# Mutating a nanobody against a STAS domain protein

The target is a STAS domain-containing protein from Acidobacteriota: MRQKGNTGNLMNVRSRREGNVAVIYAGDYLNKLSGERIERECQNQLDAGCQSLILSFKETQLVNSIGVSILLGVLDAAEKVGATLVFSDLNKANNELFDMLGLSLHVKIMDDEQAAISALQPATIQNHA

The starting nanobody, numbered sequentially along the chain: EVQLVESGGGLVQAGGSLRLSCAASGSISLGESMRWYRQAPGKQRELVASIILESFTGYVDSVKGRFTISRDNAENTLYLQMNSLKPEDTAVYYCWDRQGLFSTDKYWGQGTQVTVSS

The predicted pose of the binder on its target:
């Protein structure tokens, strides 16, 4: 039996679309395996013509250097096709880590998904506050 | 006994160009994260340019389009090509090397003076 029900869901990267913006979730631990899944999902969105990607760290507790290295490759791939990729929702520890790494010179880092969506889609969606 | 040795600084007229080099000596290769910093008289040291791994480059806004960071692993050397130099680029320029992305092994060069006259 293929491990579709349990392992398939655990192996898949969660994503959603907000108009022309794809939001991709990094999961709890960014490492080689999850980084490769993120890379595949980002490439799928780029191949489908998506020009705006958000990598959300809302669910992310830990990162390692191999995972970060894979994400740098994803940033390069997006740039080569003229697409924009931004990061959002870093927790305090990961924000300090990414600041130490100097990643702000290489990727735009936004406070949350809404800020990231607004930066990528200038029209602000008004709803009841 | 790892040393980073900058060279290529000097006096240049505004609008001119310089290429800075930072050669790693001793038993190490260039690290996974390397940077150029600068410190103007009376100011704090500031980041200028960053290269991560082979080619992921980043720049502060004041130098974008004018400066290019690059590396040559075969020559074990980091470069900063500086074009369209302005008097406000006058500073001591330092290279900086972190061996692995998350490594605590970090090295500074001693600096090279760049002076841009109007």

Every structure here, and every gain or loss in binding, is a computational estimate rather than a measurement.

1. Q: How does L101M alter the way the binder recognises the target?
A: Predicted recognition worsens. The binder's L101, in CDR3, only grazes target S65, S69, M100 and L101, yet with methionine there the complex can no longer be modelled with confidence. Both side chains are hydrophobic, so leucine's compact, branched shape may matter. The starting design remains the parent, the sequence on which the next mutation is made.

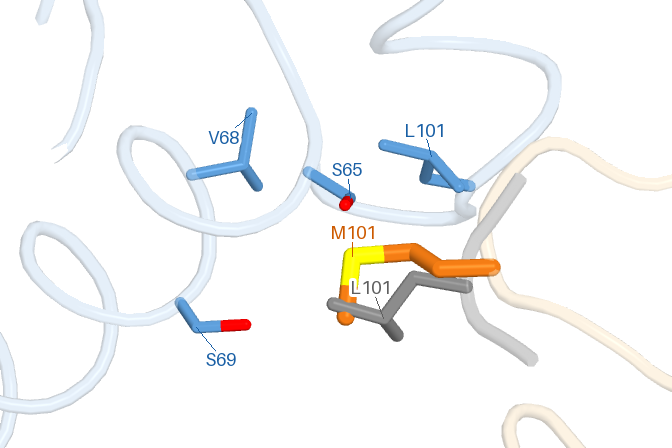
L101M near target S65, V68, S69 and L101, with the old side chain in gray, the new one in orange and target residues in blue. Only one of the repeated predictions is pictured each time, with dashes for its possible hydrogen bonds; a bond that most other predictions lack is treated as absent in the text.

2. Q: Is the R98G variant a poorer binder of the target than the parent?
A: Yes, it is predicted to be poorer. R98, also in CDR3, just brushes target M100, and the glycine variant has no reliable placement on the target. So light a contact hardly explains the loss, though trading a long side chain for flexible glycine could loosen the loop. R98 stays.

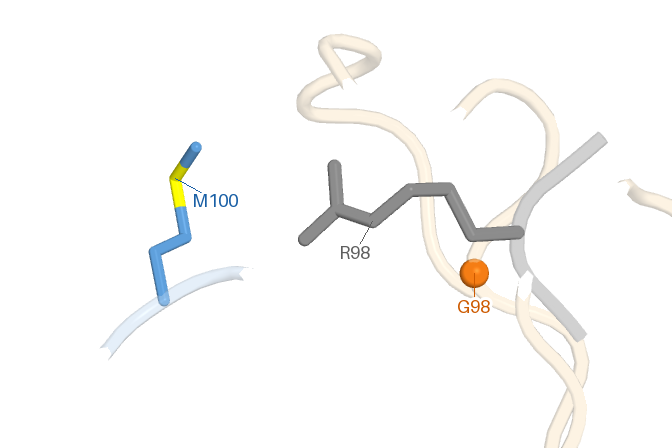
R98G beside target M100.

3. Q: Is this binder improved by I52V?
A: It appears not; predicted binding worsens sharply. I52 in CDR2 rests against target L72 and H106. Valine is just one carbon smaller, but the binding geometry becomes uncertain. The shorter side chain probably cannot fill the space between these two helical residues, and the mutation is dropped.

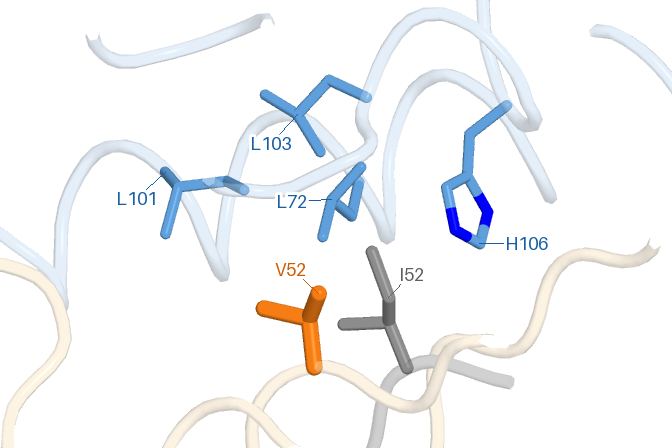
I52V with target L72, L101, L103 and H106.

4. Q: Is the E54G variant likely to gain or lose affinity for the target?
A: It is likely to gain predicted affinity. Neither glutamate nor glycine at this CDR2 position keeps a consistent contact with the target. The visible change is over in CDR3, where the binder's L101 now settles against the target's L101. Removing a charge or letting CDR2 turn more easily might help the whole binder seat itself, but the contacts don't establish a cause. E54G is carried forward.

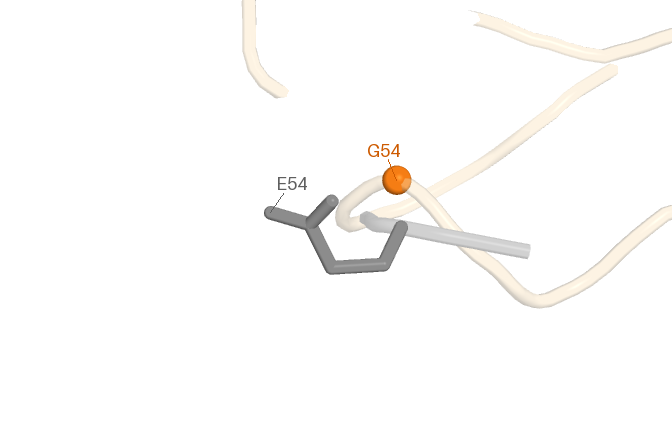
E54G, with no target residue close enough to draw.

5. Q: In terms of binding, is the S50D variant an improvement or a regression over the parent?
A: A large predicted regression. S50 in CDR2 lies against target H106 and hydrogen bonds to it. With aspartate, no dependable model of the complex emerges. Although aspartate can accept hydrogen bonds, it is costly to pull its charge out of water, and this site may offer too little in return. Serine is retained.

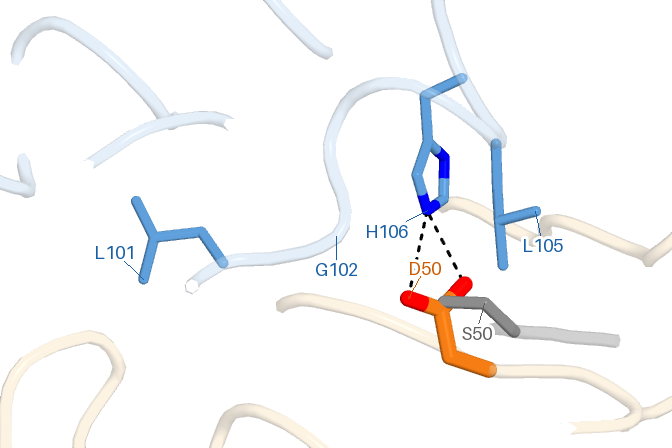
S50D among target L101, G102, L105 and H106.

6. Q: Does S50G raise binding?
A: It doesn't; it lowers predicted binding substantially. Glycine gives up serine's hydrogen bond to target H106 and only skims L105 and H106. The backbone of binder G58 picks up a hydrogen bond to H106, while binder R98 loses the contact it makes with target M100 in this parent. The new bond is evidently not enough, which suggests that position 50 needs a polar side chain of its own. The parent stands.

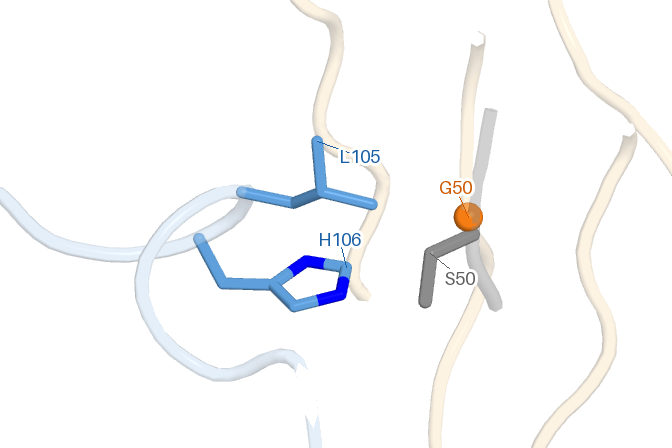
S50G next to target L105 and H106.

7. Q: What does L53I do to the binder's recognition of the target?
A: Recognition is predicted to get much worse. L53 in CDR2 leans on target S69, whereas isoleucine meets L72 instead. Binder F56 shifts too, leaving target G73 and gaining L75 and H106, and binder R98 loses both its side-chain contact with target M100 and its hydrogen bond to that residue's backbone. Isoleucine branches closer to the main chain than leucine, which may be enough to unsettle the fit along the target helix. Leucine stays.

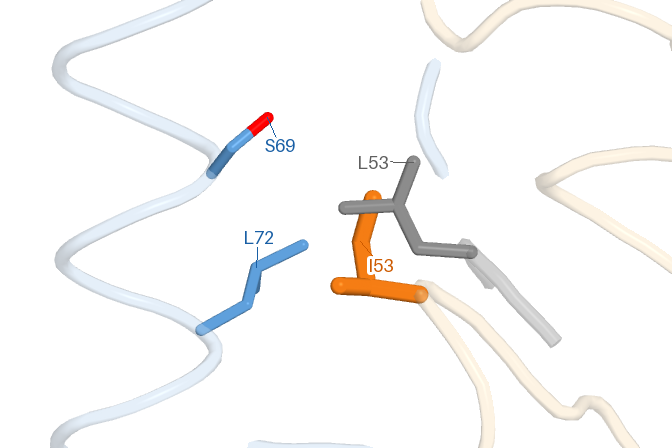
L53I alongside target S69 and L72.

8. Q: Does the M34T variant bind the target more poorly than the parent?
A: No, it is predicted to be a better binder. This CDR1 position has no lasting contact with the target as either residue, and the only interface change is the loss of the hydrogen bond from binder R98 to the backbone of target M100. The contacts therefore don't explain the gain. An effect within the nanobody is possible, since the next residue, R35, hydrogen bonds to the backbone of target M100 and L101. The parent now carries E54G+M34T.

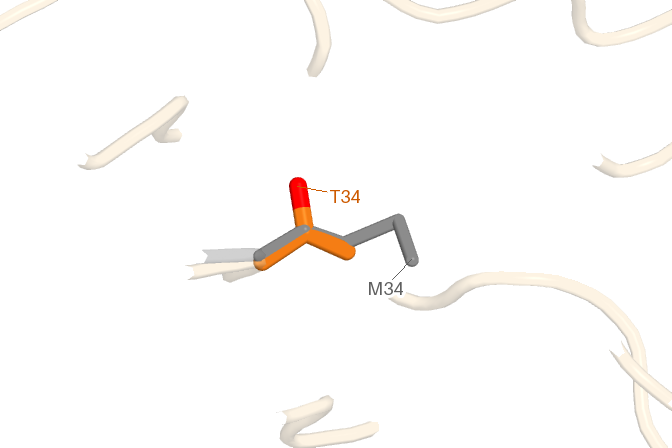
M34T, with no target residue near enough to be shown.

9. Q: Does F102Y improve this binder?
A: It appears not; modelled binding drops steeply. F102 in CDR3 nestles among target N64, S65, V68, L97 and L101. Tyrosine keeps only L97 from that set, moving to touch V63 and hydrogen bond to its backbone. The added hydroxyl seems hard to accommodate in the original, partly hydrophobic site, and one new hydrogen bond is a poor trade for the lost packing. The mutation is discarded.

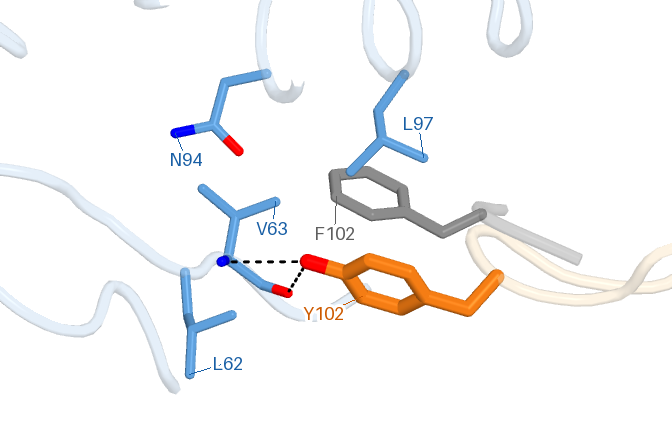
F102Y with target L62, V63, N94 and L97, the old binder laid onto the new pose.

10. Q: Should the I52L variant be expected to gain or lose affinity?
A: It is expected to gain affinity. Leucine touches the same target residues as isoleucine, L72 and H106, and the neighbouring binder residue L53 now reaches L72 as well. The two side chains are the same size, but leucine carries its branch farther out, which probably lets CDR2 close more snugly around L72. That also fits the loss seen with the shorter valine. I52L joins the parent.

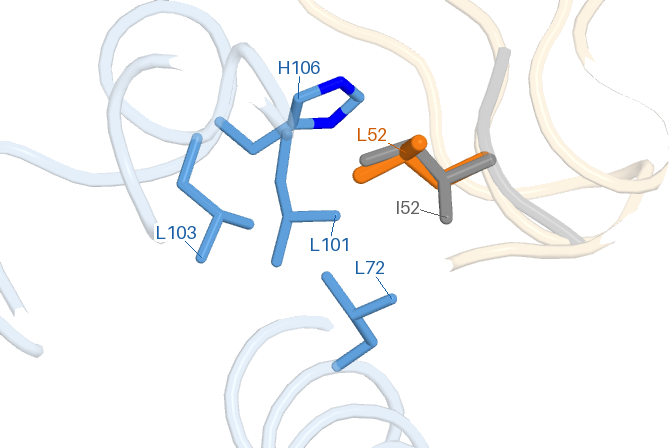
I52L amid target L72, L101, L103 and H106.

11. Q: For binding, is the T57H variant a step forward or a step back from the parent?
A: A step back, by prediction. Threonine at this CDR2 position makes only glancing contact with target H106, and histidine does no more. The larger ring adds nothing to the interface, but the contacts don't reveal why it does harm. T57 is kept.

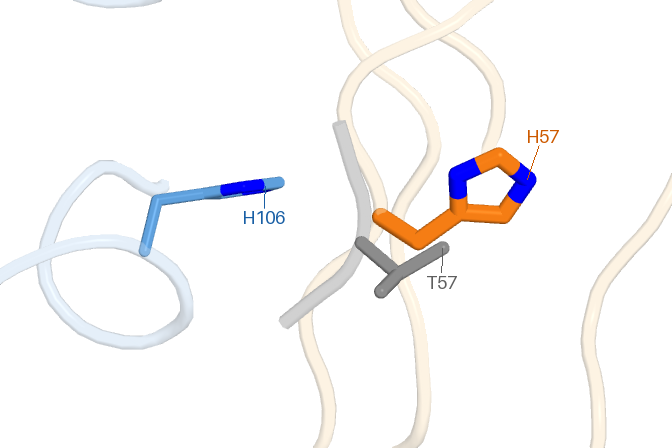
T57H near target H106.

12. Q: Does L53D strengthen binding?
A: It doesn't; computed binding falls a long way. In this parent, L53 covers both S69 and L72 of the target. With aspartate, the binder's position on the target is left in doubt. A short, charged side chain is presumably a poor partner for L72. Together with the isoleucine result, this suggests that the site cares about shape as well as hydrophobicity. The parent is unchanged.

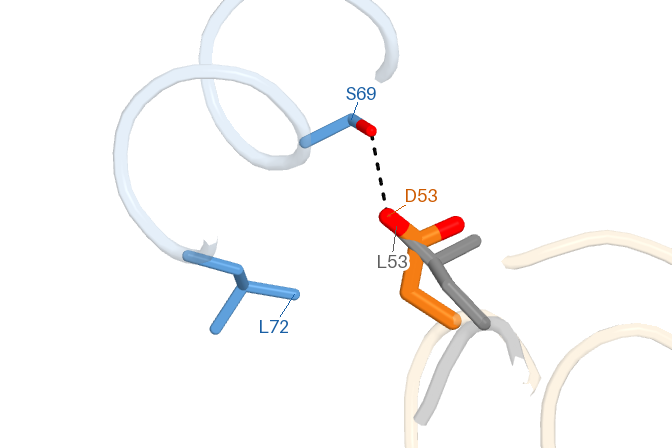
L53D by target S69 and L72.

13. Q: How does L101T change the binder's recognition of the target?
A: Predicted recognition deteriorates badly. By now the binder's L101 sits against two hydrophobic target residues, V68 and L101. Threonine is shorter and polar, and the variant yields no trustworthy bound structure. It probably cannot cover this patch, and since methionine also fared poorly, leucine's particular shape seems to count. Leucine is retained.

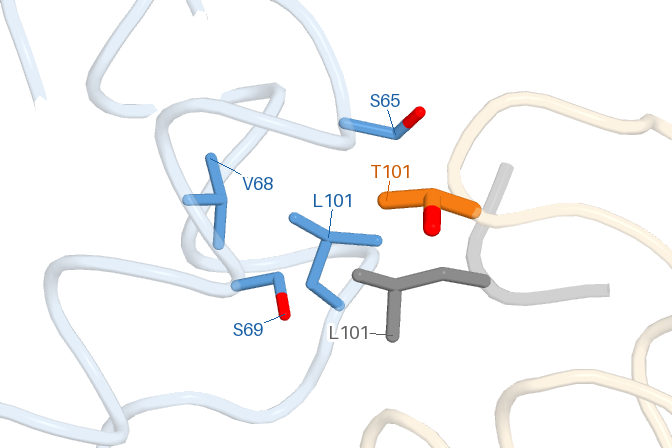
L101T facing target S65, V68, S69 and L101.

14. Q: Is the L52M variant a weaker binder than the parent?
A: Yes, it is modelled as weaker. Methionine keeps leucine's contacts with target L72 and H106 and extends to L103 too. Touching more residues need not mean fitting better: the unbranched chain may fill the space less tightly, or pay more to give up its flexibility. L52 stays.

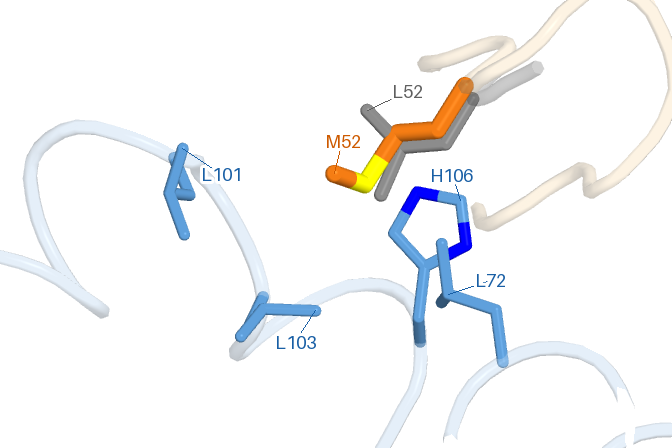
L52M surrounded by target L72, L101, L103 and H106.

15. Q: Is the binder any better for F56V?
A: It appears not; predicted binding declines. The ring of F56, in CDR2, spreads over target L72, G73 and D76, while its backbone hydrogen bonds to H106. Valine keeps that bond and the L72 contact, and touches H106, but no longer reaches G73 or D76. A glycine leaves a flat spot on a helix, which a broad ring probably covers better than a small branched group can. The mutation is not kept.

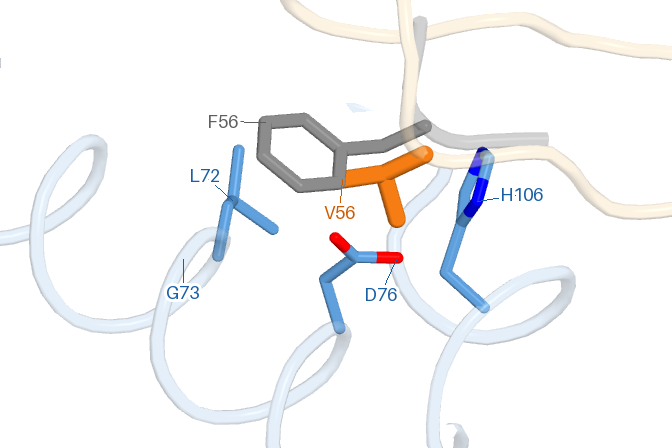
F56V with target L72, G73, D76 and H106.

16. Q: Now that the parent carries I52L, is the F102Y variant likely to gain or lose affinity?
A: It is likely to lose a great deal of predicted affinity. This time tyrosine holds on to target S65, L97 and L101, but loses N64 and V68 and makes no hydrogen bond to V63. The same mutation has now given two different arrangements with a large penalty in each, strengthening the inference that the site has no good place for the hydroxyl. F102 remains.

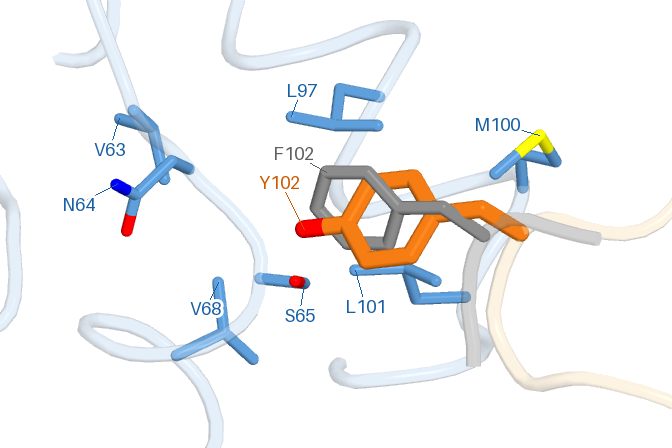
F102Y among target V63, N64, S65, V68, L97, M100 and L101.

17. Q: In binding terms, is the F56D variant an improvement or a regression?
A: A severe regression, as computed. Phenylalanine lies across target L72, G73 and D76, and with aspartate the prediction settles on no convincing complex. The mutation removes the hydrophobic surface that valine partly preserved and puts a negative charge near D76. Both probably contribute, and the parent keeps F56.

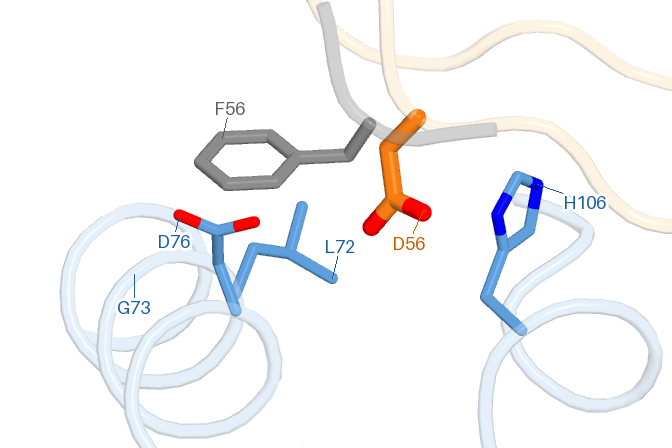
F56D opposite target L72, G73, D76 and H106.

18. Q: Does S50N raise binding?
A: It does, in the prediction. Like serine, asparagine hydrogen bonds to target H106. It also reaches the backbone of target G102 for a further hydrogen bond, and rests against L105 rather than H106. Asparagine is about the size of aspartate, but it is neutral and can donate hydrogen bonds as well as accept them, which plausibly explains their opposite outcomes. S50N is carried forward.

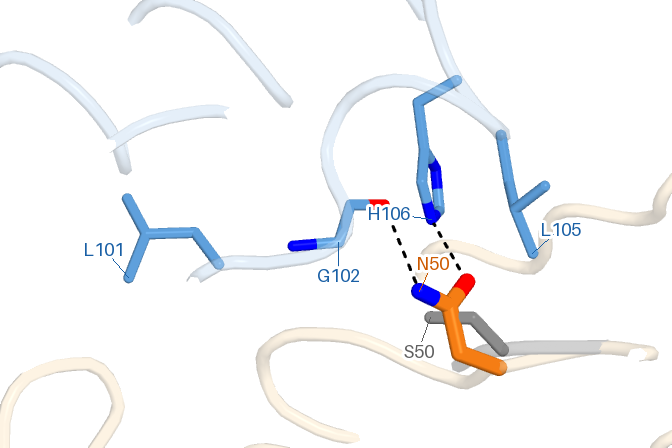
S50N with target L101, G102, L105 and H106.

The best design overall is M34T+S50N+I52L+E54G. It is predicted to bind far better than the starting nanobody, and its interface is modelled with confidence.

Its sequence: EVQLVESGGGLVQAGGSLRLSCAASGSISLGESTRWYRQAPGKQRELVANILLGSFTGYVDSVKGRFTISRDNAENTLYLQMNSLKPEDTAVYYCWDRQGLFSTDKYWGQGTQVTVSS

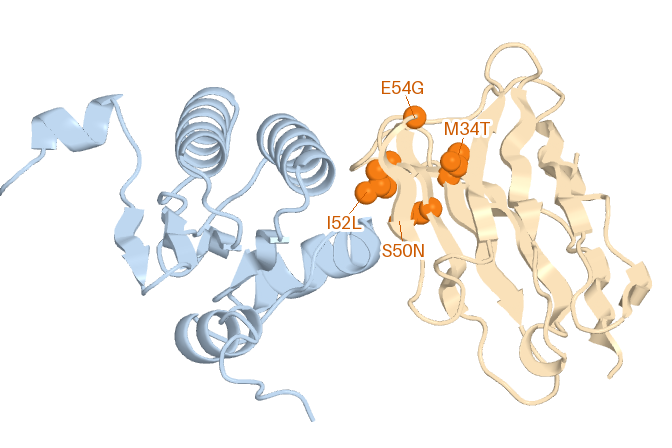
The whole final complex, with the target in pale blue, the binder in pale orange and the side chains that differ from the start as orange spheres.

So what does this target want from a binder? The predictions favor closely fitted hydrophobic side chains over its largely helical surface. In CDR2, that means leucines at 52 and 53 around target L72, and phenylalanine at 56 across L72, G73 and D76. In CDR3, it means leucine at 101 against the target's L101, and phenylalanine at 102 among N64, S65, V68, L97 and L101. The binder's framework L47, never varied here, adds a contact with target L105.

On the polar side, the predictions favor a neutral hydrogen-bonding residue at 50, ideally asparagine, linking target G102 and H106. Binder R35, also never varied, bonds to the backbone of target M100 and L101, and R98 bonds to that of M100 in the final design. Away from direct contact, T34 and G54 are preferred, for reasons that remain unclear.

The predictions argue against aspartate at binder positions 50, 53 or 56, glycine at 50 or 98, histidine at 57, and smaller side chains at 52, 56 or 101. Even conservative swaps deserve caution: methionine at 52 or 101, isoleucine at 53 and tyrosine at 102 all lower predicted binding.